# Reshaping a nanobody against a Chryseobacterium protein

The starting design is a 116-residue nanobody that sets all three CDR loops, and part of its framework, against a secretion system C-terminal sorting domain-containing protein from Chryseobacterium.

Target sequence: MNKKLSICAVVLGIQISAQCNSLTLPYTEDFESVTTPALPACTTIQNAGTGSNWVTRQGAFTGIDSKALTYRYDSSNDANAWFFTPGLNLTGGVEYKLTYTYSGSGFEEKLKIAYGTSNSSTSMTNQLADYPDIIDEEAHTESVTFTPSATGVYYMGFNCYSVADQFFLQVDDINVIASQLSTSEVMNRNNAVKIYPNPFVDMIHINKVEDVRSVSVTDISGKLLKTVDKPSTELYLKELGPGLYMLKLEMKDGSQKVIKIIKN

Starting nanobody: EVQLVESGGGLVQPGRSLTLSCAASGFTGPPDYMGWYRQAPGKQRELVAAIASRSTSYADSVKGRFTISRDNAKNSIYLQMNSLRPEDTALYYCAAFRFADNRSYWGQGTQVTVSS

Predicted structure:
Amino acid sequence: MNKKLSICAVVLGIQISAQCNSLTLPYTEDFESVTTPALPACTTIQNAGTGSNWVTRQGAFTGIDSKALTYRYDSSNDANAWFFTPGLNLTGGVEYKLTYTYSGSGFEEKLKIAYGTSNSSTSMTNQLADYPDIIDEEAHTESVTFTPSATGVYYMGFNCYSVADQFFLQVDDINVIASQLSTSEVMNRNNAVKIYPNPFVDMIHINKVEDVRSVSVTDISGKLLKTVDKPSTELYLKELGPGLYMLKLEMKDGSQKVIKIIKN
Amino acid sequence: EVQLVESGGGLVQPGRSLTLSCAASGFTGPPDYMGWYRQAPGKQRELVAAIASRSTSYADSVKGRFTISRDNAKNSIYLQMNSLRPEDTALYYCAAFRFADNRSYWGQGTQVTVSS
Repeated sequence: MNKKLSICAVVLGIQISAQCNSLTLPYTEDFESVTTPALPACTTIQNAGTGSNWVTRQGAFTGIDSKALTYRYDSSNDANAWFFTPGLNLTGGVEYKLTYTYSGSGFEEKLKIAYGTSNSSTSMTNQLADYPDIIDEEAHTESVTFTPSATGVYYMGFNCYSVADQFFLQVDDINVIASQLSTSEVMNRNNAVKIYPNPFVDMIHINKVEDVRSVSVTDISGKLLKTVDKPSTELYLKELGPGLYMLKLEMKDGSQKVIKIIKN
Repeated sequence: EVQLVESGGGLVQPGRSLTLSCAASGFTGPPDYMGWYRQAPGKQRELVAAIASRSTSYADSVKGRFTISRDNAKNSIYLQMNSLRPEDTALYYCAAFRFADNRSYWGQGTQVTVSS
């Protein structure tokens, strides 16, 4: 058994692909698509201590009521558990914004956040935040910015380092965007354009289509496949083969939204 | 079937004391966590006091006034509430968690009313 067996595919059954490509932003993880206690595809964990490890769990006893990344305590051993996002394609010199929600359970929890160039605790040399005294049970939504020095693939790491014999620490709603898109992210939360179904067969519905200037579809390599100016509420994509695509919506307010879509 | 049954609530004058009890039954082994939560009208449910293995936690608003204790033999917890205030008026719930079950359990609640 490989000690890195916390690979993204192991918890979801025999149909999960072992290949995890790095992702283009934006990255969002709300943990709602998993079956607990499984981790999202292409995320990883590492226990760098002797305590428990991260799992997914329905919220309870914290300020988070939905599925969330959860550290459940060990009565005898301190925590040193890491959760890593998938690899994210970032450009050196560009400022990015990481947003997340965390909550303790009223005991004393400790959370540290960092980034690095691999999904390993030893690569997490760029500390972003440290919360050594999470003593309430309320949800806290926080944002931090960072600028990687070189273009490459980066991993965001979430480290629970609570002392033994506390209770739950939860993390939810992880989001990474370029900072110049933060106004678009706020608008997306409040007046989000949505597409459905996903996966789709031949057609996607776009709600609030009146806010959309144009739509383009690319494959995973970035090759442009289709552009539709002034789209209707129904976007027909029968001509595409089954597979993974990126849907880019250019909004009338100048913002952009990029959505991963899956054609069956 | 697991059950948590709260008792000991009632109407009490400010400055007086009450003891809440929560009896747990139906567990195949002791809970790993037990606690008291409360919900006042128009407010979210909040932690009052909890006990994990040996660690305890108290809400700031009750520290020094409330004491949680646990009777391992009876799978019961108690909340000694001293120096009660009108803002302590709430429905008080017992909660438990057991790692072996990977589940949380909640009681039905017992009303505490502190009337000035």

Numbering runs sequentially along each chain, without an antibody scheme. CDR1 and CDR2 meet target Tyr73 and Phe107, and CDR2 also hydrogen-bonds to target Asp165. CDR3 reaches target Arg57 and Arg72 and joins the framework around target Phe61. Every structure here, and every gain, loss or tie, is a computational estimate rather than a measurement.

## Step 1: Phe99Val

Problem: Does binding get worse or better with Phe99Val in CDR3?

Solution: Most likely neither, by prediction. Phenylalanine rests against target Arg72 and Tyr73, while the smaller valine only grazes Tyr73, so the ring seems dispensable. The starting design remains the current lead.

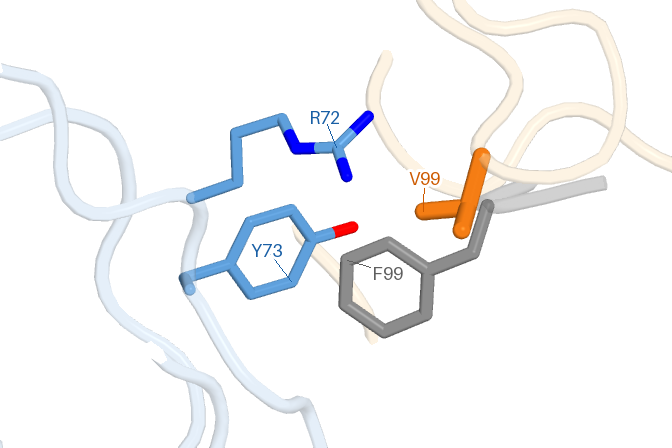
Phe99Val beside target Arg72 and Tyr73, with the old side chain gray, the new one orange and target residues blue. Here and below, any dashes link polar atoms that lie close in one sampled model; only those that persist from model to model count as bonds in the text.

## Step 2: Ser53Tyr

Problem: Is predicted binding lower or higher after Ser53Tyr in CDR2?

Solution: Higher. Tyrosine keeps serine's backbone hydrogen bond to target Asp165, adds one to Tyr73, and packs against Ser75 and Asp165. The broad ring plausibly covers surface that serine cannot reach. This replacement is carried forward.

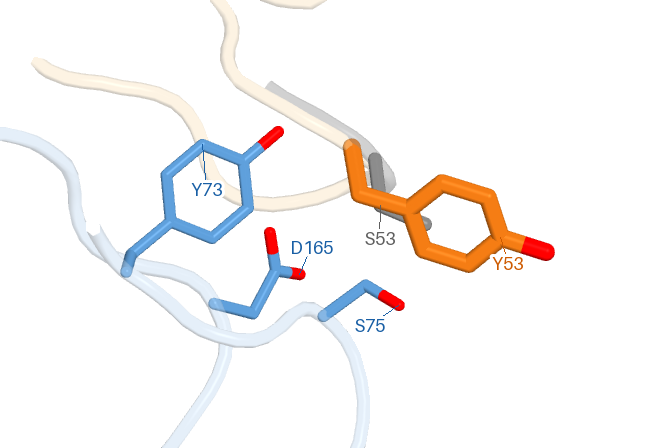
Ser53Tyr with target Tyr73, Ser75 and Asp165.

## Step 3: Ile51Thr + Ser57Tyr

Problem: If we introduce Ile51Thr + Ser57Tyr in CDR2, does binding go down?

Solution: Yes, it is predicted to drop sharply. In the current lead, binder Ile51 just brushes target Phe107, while Ser57 lies against that ring and hydrogen-bonds to the target's Gly106 backbone. Tyrosine may be too large there, but the variant has no reliable pose and neither replacement is tested alone. Both are discarded.

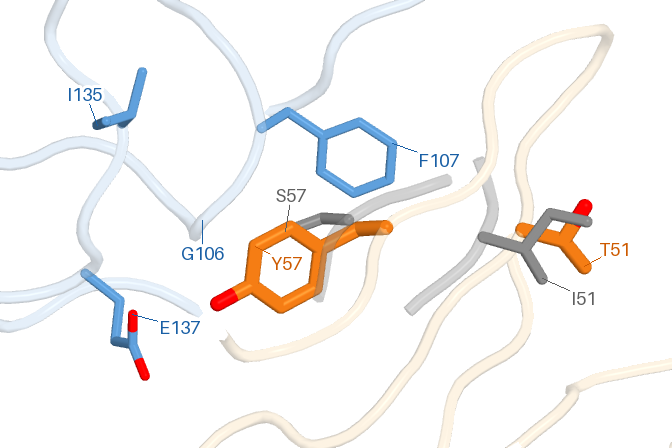
Ile51Thr + Ser57Tyr near target Gly106 and Phe107.

## Step 4: Asn102Val

Problem: Does the CDR3 variant Asn102Val lose affinity?

Solution: Yes, computed affinity falls. Asparagine hydrogen-bonds to target Arg57, whereas valine has no polar side-chain atoms and hardly meets it. Losing that bond is the likely cost, and the current lead stands.

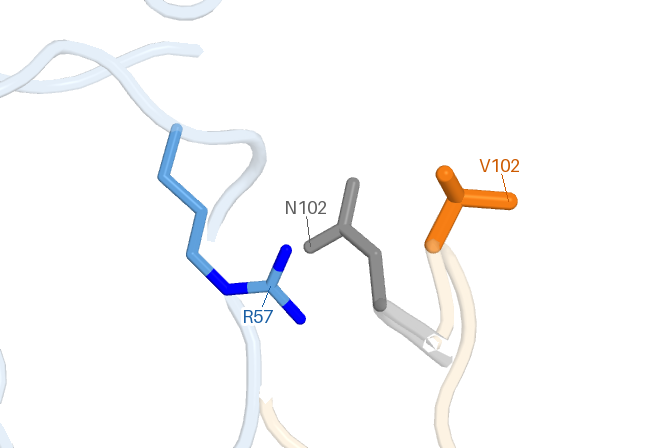
Asn102Val beside target Arg57, with the old binder laid onto the new pose.

## Step 5: Ala52Ile

Problem: Is binding worse or better with Ala52Ile in CDR2?

Solution: Worse, the prediction says. Alanine touches target Tyr73 and Phe107, and isoleucine also reaches Asp165 and Gln166. However, binder Tyr53 loses its backbone hydrogen bonds to target Tyr73 and Asp165, suggesting that the branched side chain displaces the loop. Alanine stays.

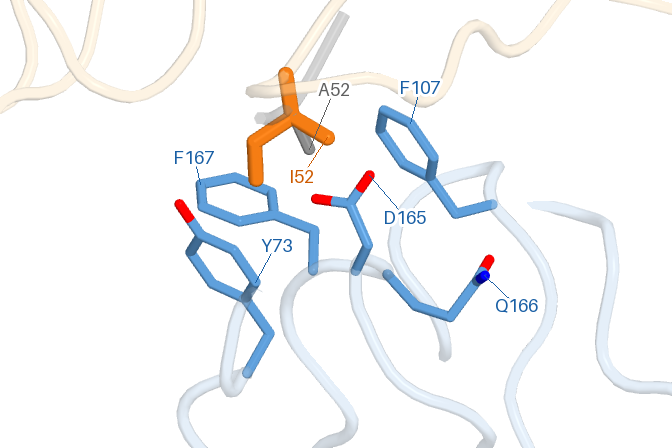
Ala52Ile among target Tyr73, Phe107, Asp165 and Gln166.

## Step 6: Ser104Thr

Problem: Is modelled binding lower or higher after Ser104Thr in CDR3?

Solution: Neither; it is essentially the same. Both small hydroxyl-bearing residues sit against target Phe61. Binder Tyr37, Ala95 and Trp106 lose their packing on that ring, so the contacts do not fully explain the tie. The current lead is unchanged.

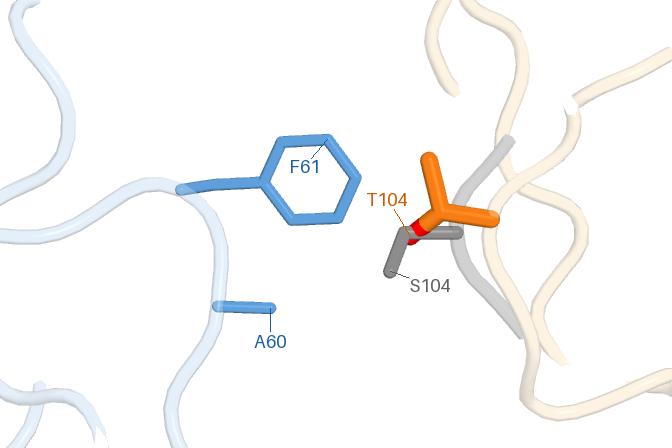
Ser104Thr next to target Ala60 and Phe61.

## Step 7: Asp32Tyr

Problem: So if we put Asp32Tyr into CDR1, does binding go down?

Solution: Yes, predicted binding falls steeply. Binder Asp32 uses its backbone to hydrogen-bond to target Tyr73, and the variant cannot be placed with confidence. A backbone bond does not explain why the side chain matters, though aspartate may support the loop's shape. We keep it.

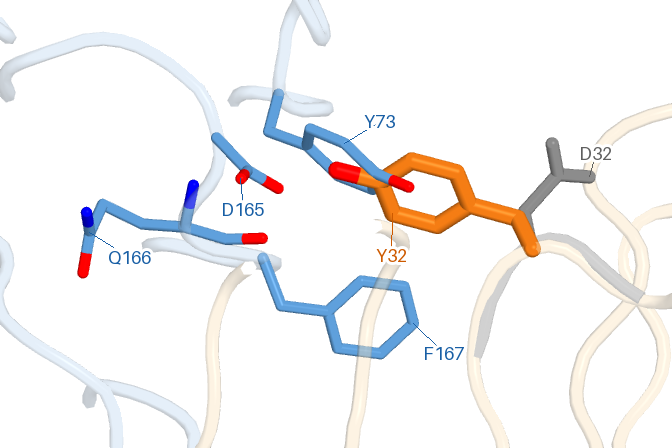
Asp32Tyr laid onto the earlier design's pose, near target Tyr73, Asp165 and Phe167.

## Step 8: Arg54Asp + Ser55Gly

Problem: Does Arg54Asp + Ser55Gly in CDR2 cost affinity?

Solution: Yes, a great deal of predicted affinity is lost. Both original residues hydrogen-bond to target Asp165, and binder Ser55 also leans on target Phe107. The variant yields no trustworthy pose. The new aspartate may repel Asp165, and glycine removes a hydroxyl and may loosen the loop, but these effects cannot be separated. Neither replacement is kept.

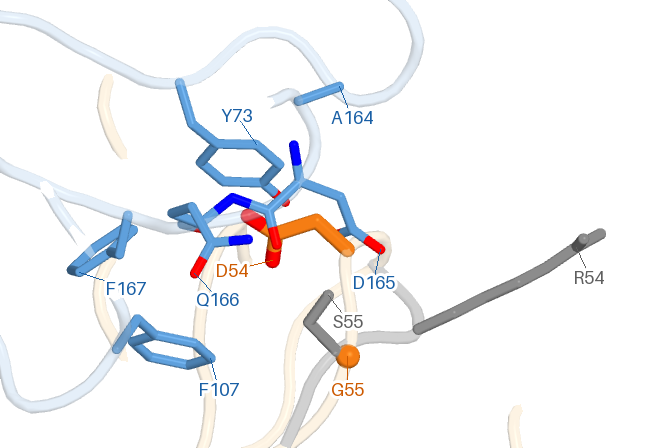
Arg54Asp + Ser55Gly laid onto the earlier design's pose, near target Phe107 and Asp165.

## Step 9: Tyr53Thr

Problem: Does Tyr53Thr in CDR2 make binding worse or better?

Solution: Worse, as modelled. Threonine still touches target Ser75 and adds a side-chain hydrogen bond to Asp165, but gives up tyrosine's packing against Asp165 and backbone bond to Tyr73. Since serine also trails tyrosine, ring surface seems more useful here than a short polar group. Tyrosine stays.

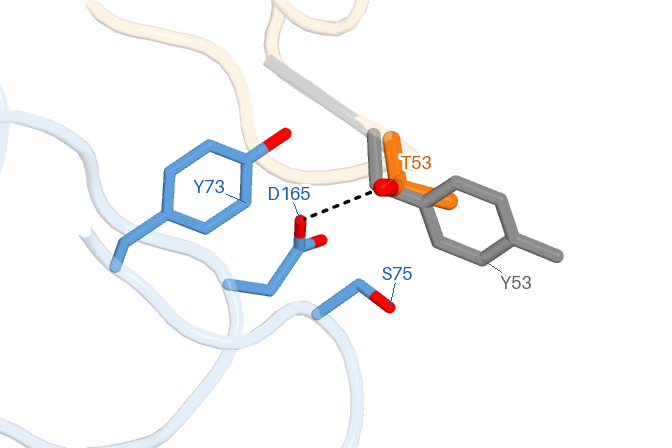
Tyr53Thr with target Tyr73, Ser75 and Asp165.

## Step 10: Asn102Asp

Problem: Is computed binding lower or higher after Asn102Asp in CDR3?

Solution: Higher. The hydrogen bond to target Arg57 becomes a salt bridge, with almost no change in side-chain size. Aspartate beats asparagine, which beats valine, an order consistent with arginine favoring a negative partner. This variant becomes the current lead.

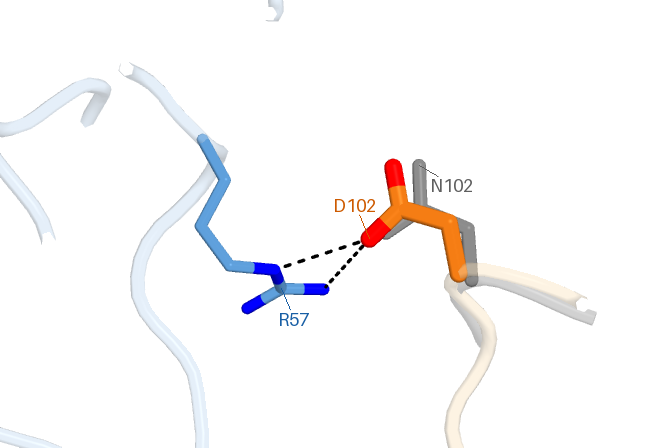
Asn102Asp beside target Arg57.

## Step 11: Ser55Asn

Problem: If we make Ser55Asn in CDR2, does binding drop?

Solution: No, it is expected to hold steady. Asparagine preserves the packing against target Phe107 and Asp165 and the backbone-mediated bonds, while trading a hydrogen bond to the Asp165 side chain for one to Gln166. The exchange appears even, and serine is retained.

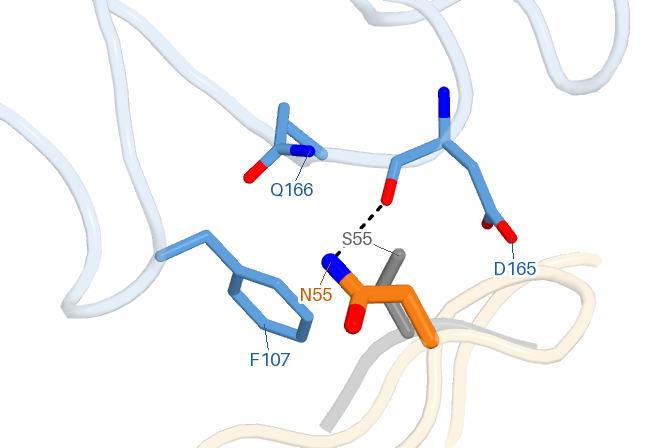
Ser55Asn with target Phe107, Asp165 and Gln166.

## Step 12: Ala52Ser + Ser104Asn

Problem: Does Ala52Ser + Ser104Asn, spanning CDR2 and CDR3, lose affinity?

Solution: No, it gains predicted affinity. Binder Ser52 keeps alanine's packing and adds hydrogen bonds to the backbone and side chain of target Asp165. Binder Asn104 stays against target Phe61 and gains a hydrogen bond to Arg57, while binder Asp102 adds a salt bridge to target Arg72. Either replacement, or both, could be responsible, and both enter the current lead.

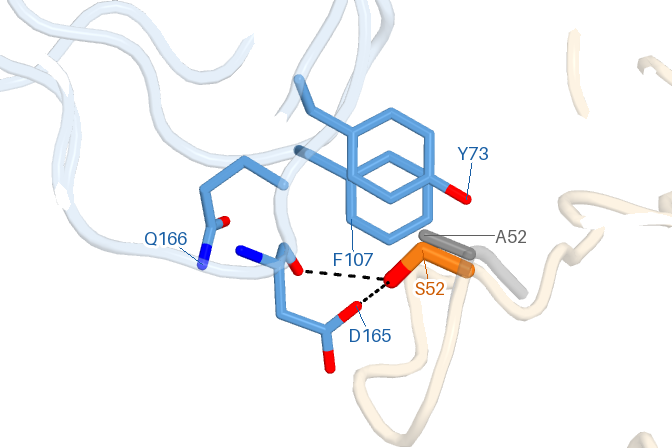
Ala52Ser among target Tyr73, Phe107, Asp165 and Gln166.

## Step 13: Asn104Phe

Problem: Does binding get worse or better with Asn104Phe in CDR3?

Solution: Worse, by prediction. Phenylalanine still meets target Phe61 but cannot make asparagine's hydrogen bond to Arg57. Binder Tyr37 and Ala95 also lose contact with Phe61, although similar losses are tolerated with Ser104Thr. The missing bond or the extra bulk is therefore the likelier cause. We keep asparagine.

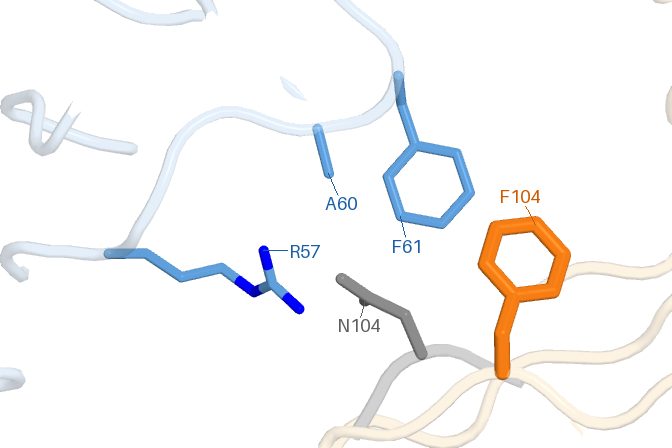
Asn104Phe near target Arg57, Ala60 and Phe61.

## Step 14: Ser52Arg + Arg54Leu

Problem: Is predicted binding lower or higher after Ser52Arg + Arg54Leu in CDR2?

Solution: Much lower. Binder Arg52 reaches more of the target than serine does and forms a salt bridge with Asp165. Yet Leu54 makes no lasting contact, binder positions 53 and 54 lose their backbone bonds to target Asp165, and binder Asp32 loses its bond to target Tyr73. Crowding at 52 would echo Ala52Ile, though leucine may share the blame. Both are set aside.

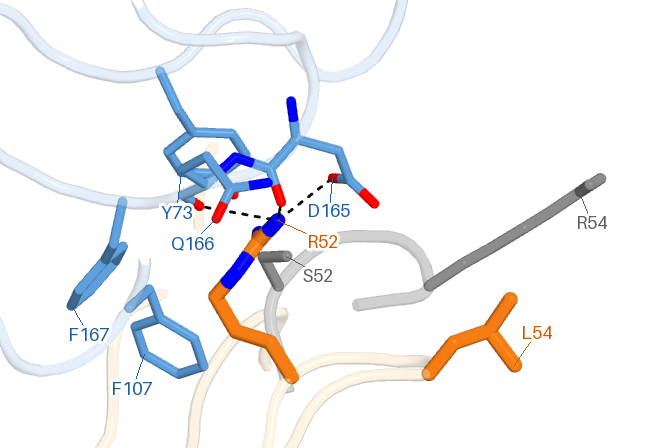
Ser52Arg + Arg54Leu among target Tyr73, Phe107, Asp165 and Gln166.

## What this target wants

The best design carries Ala52Ser + Ser53Tyr + Asn102Asp + Ser104Asn. It has a confidently modelled interface and is predicted to bind far better than the start.

Final nanobody: EVQLVESGGGLVQPGRSLTLSCAASGFTGPPDYMGWYRQAPGKQRELVAAISYRSTSYADSVKGRFTISRDNAKNSIYLQMNSLRPEDTALYYCAAFRFADDRNYWGQGTQVTVSS

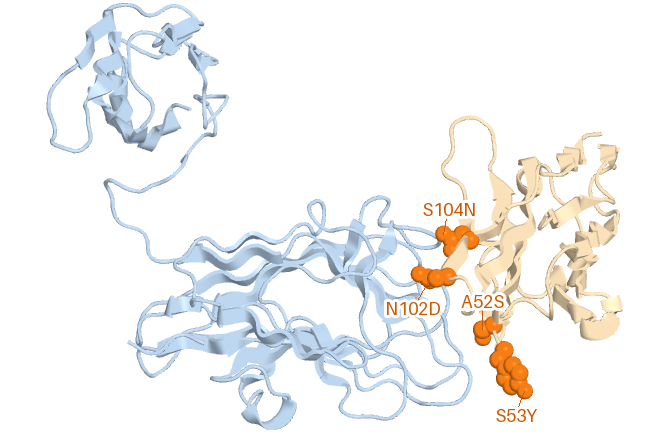
The final complex, with the target pale blue, the binder pale orange and side chains that differ from the start as orange spheres.

The predictions favor a CDR2 that keeps its backbone hydrogen bonds to target Asp165, with a small residue at binder position 52, tyrosine at 53, and serine or asparagine at 55. In CDR3 they favor aspartate at 102, facing target Arg57 and Arg72, and a compact polar residue at 104, while 99 accepts valine as well as phenylalanine. Binder Tyr33, Tyr37, Phe97 and Trp106 pack against the target's phenylalanines, though no step tests them.

The predictions disfavor bulk at 52, hydrophobic side chains at 102 or 104, and tyrosine at 32, along with the pairs Ile51Thr + Ser57Tyr and Arg54Asp + Ser55Gly. Above all, they suggest avoiding a side chain that gains its own contacts at the expense of its neighbors' backbone bonds to target Asp165.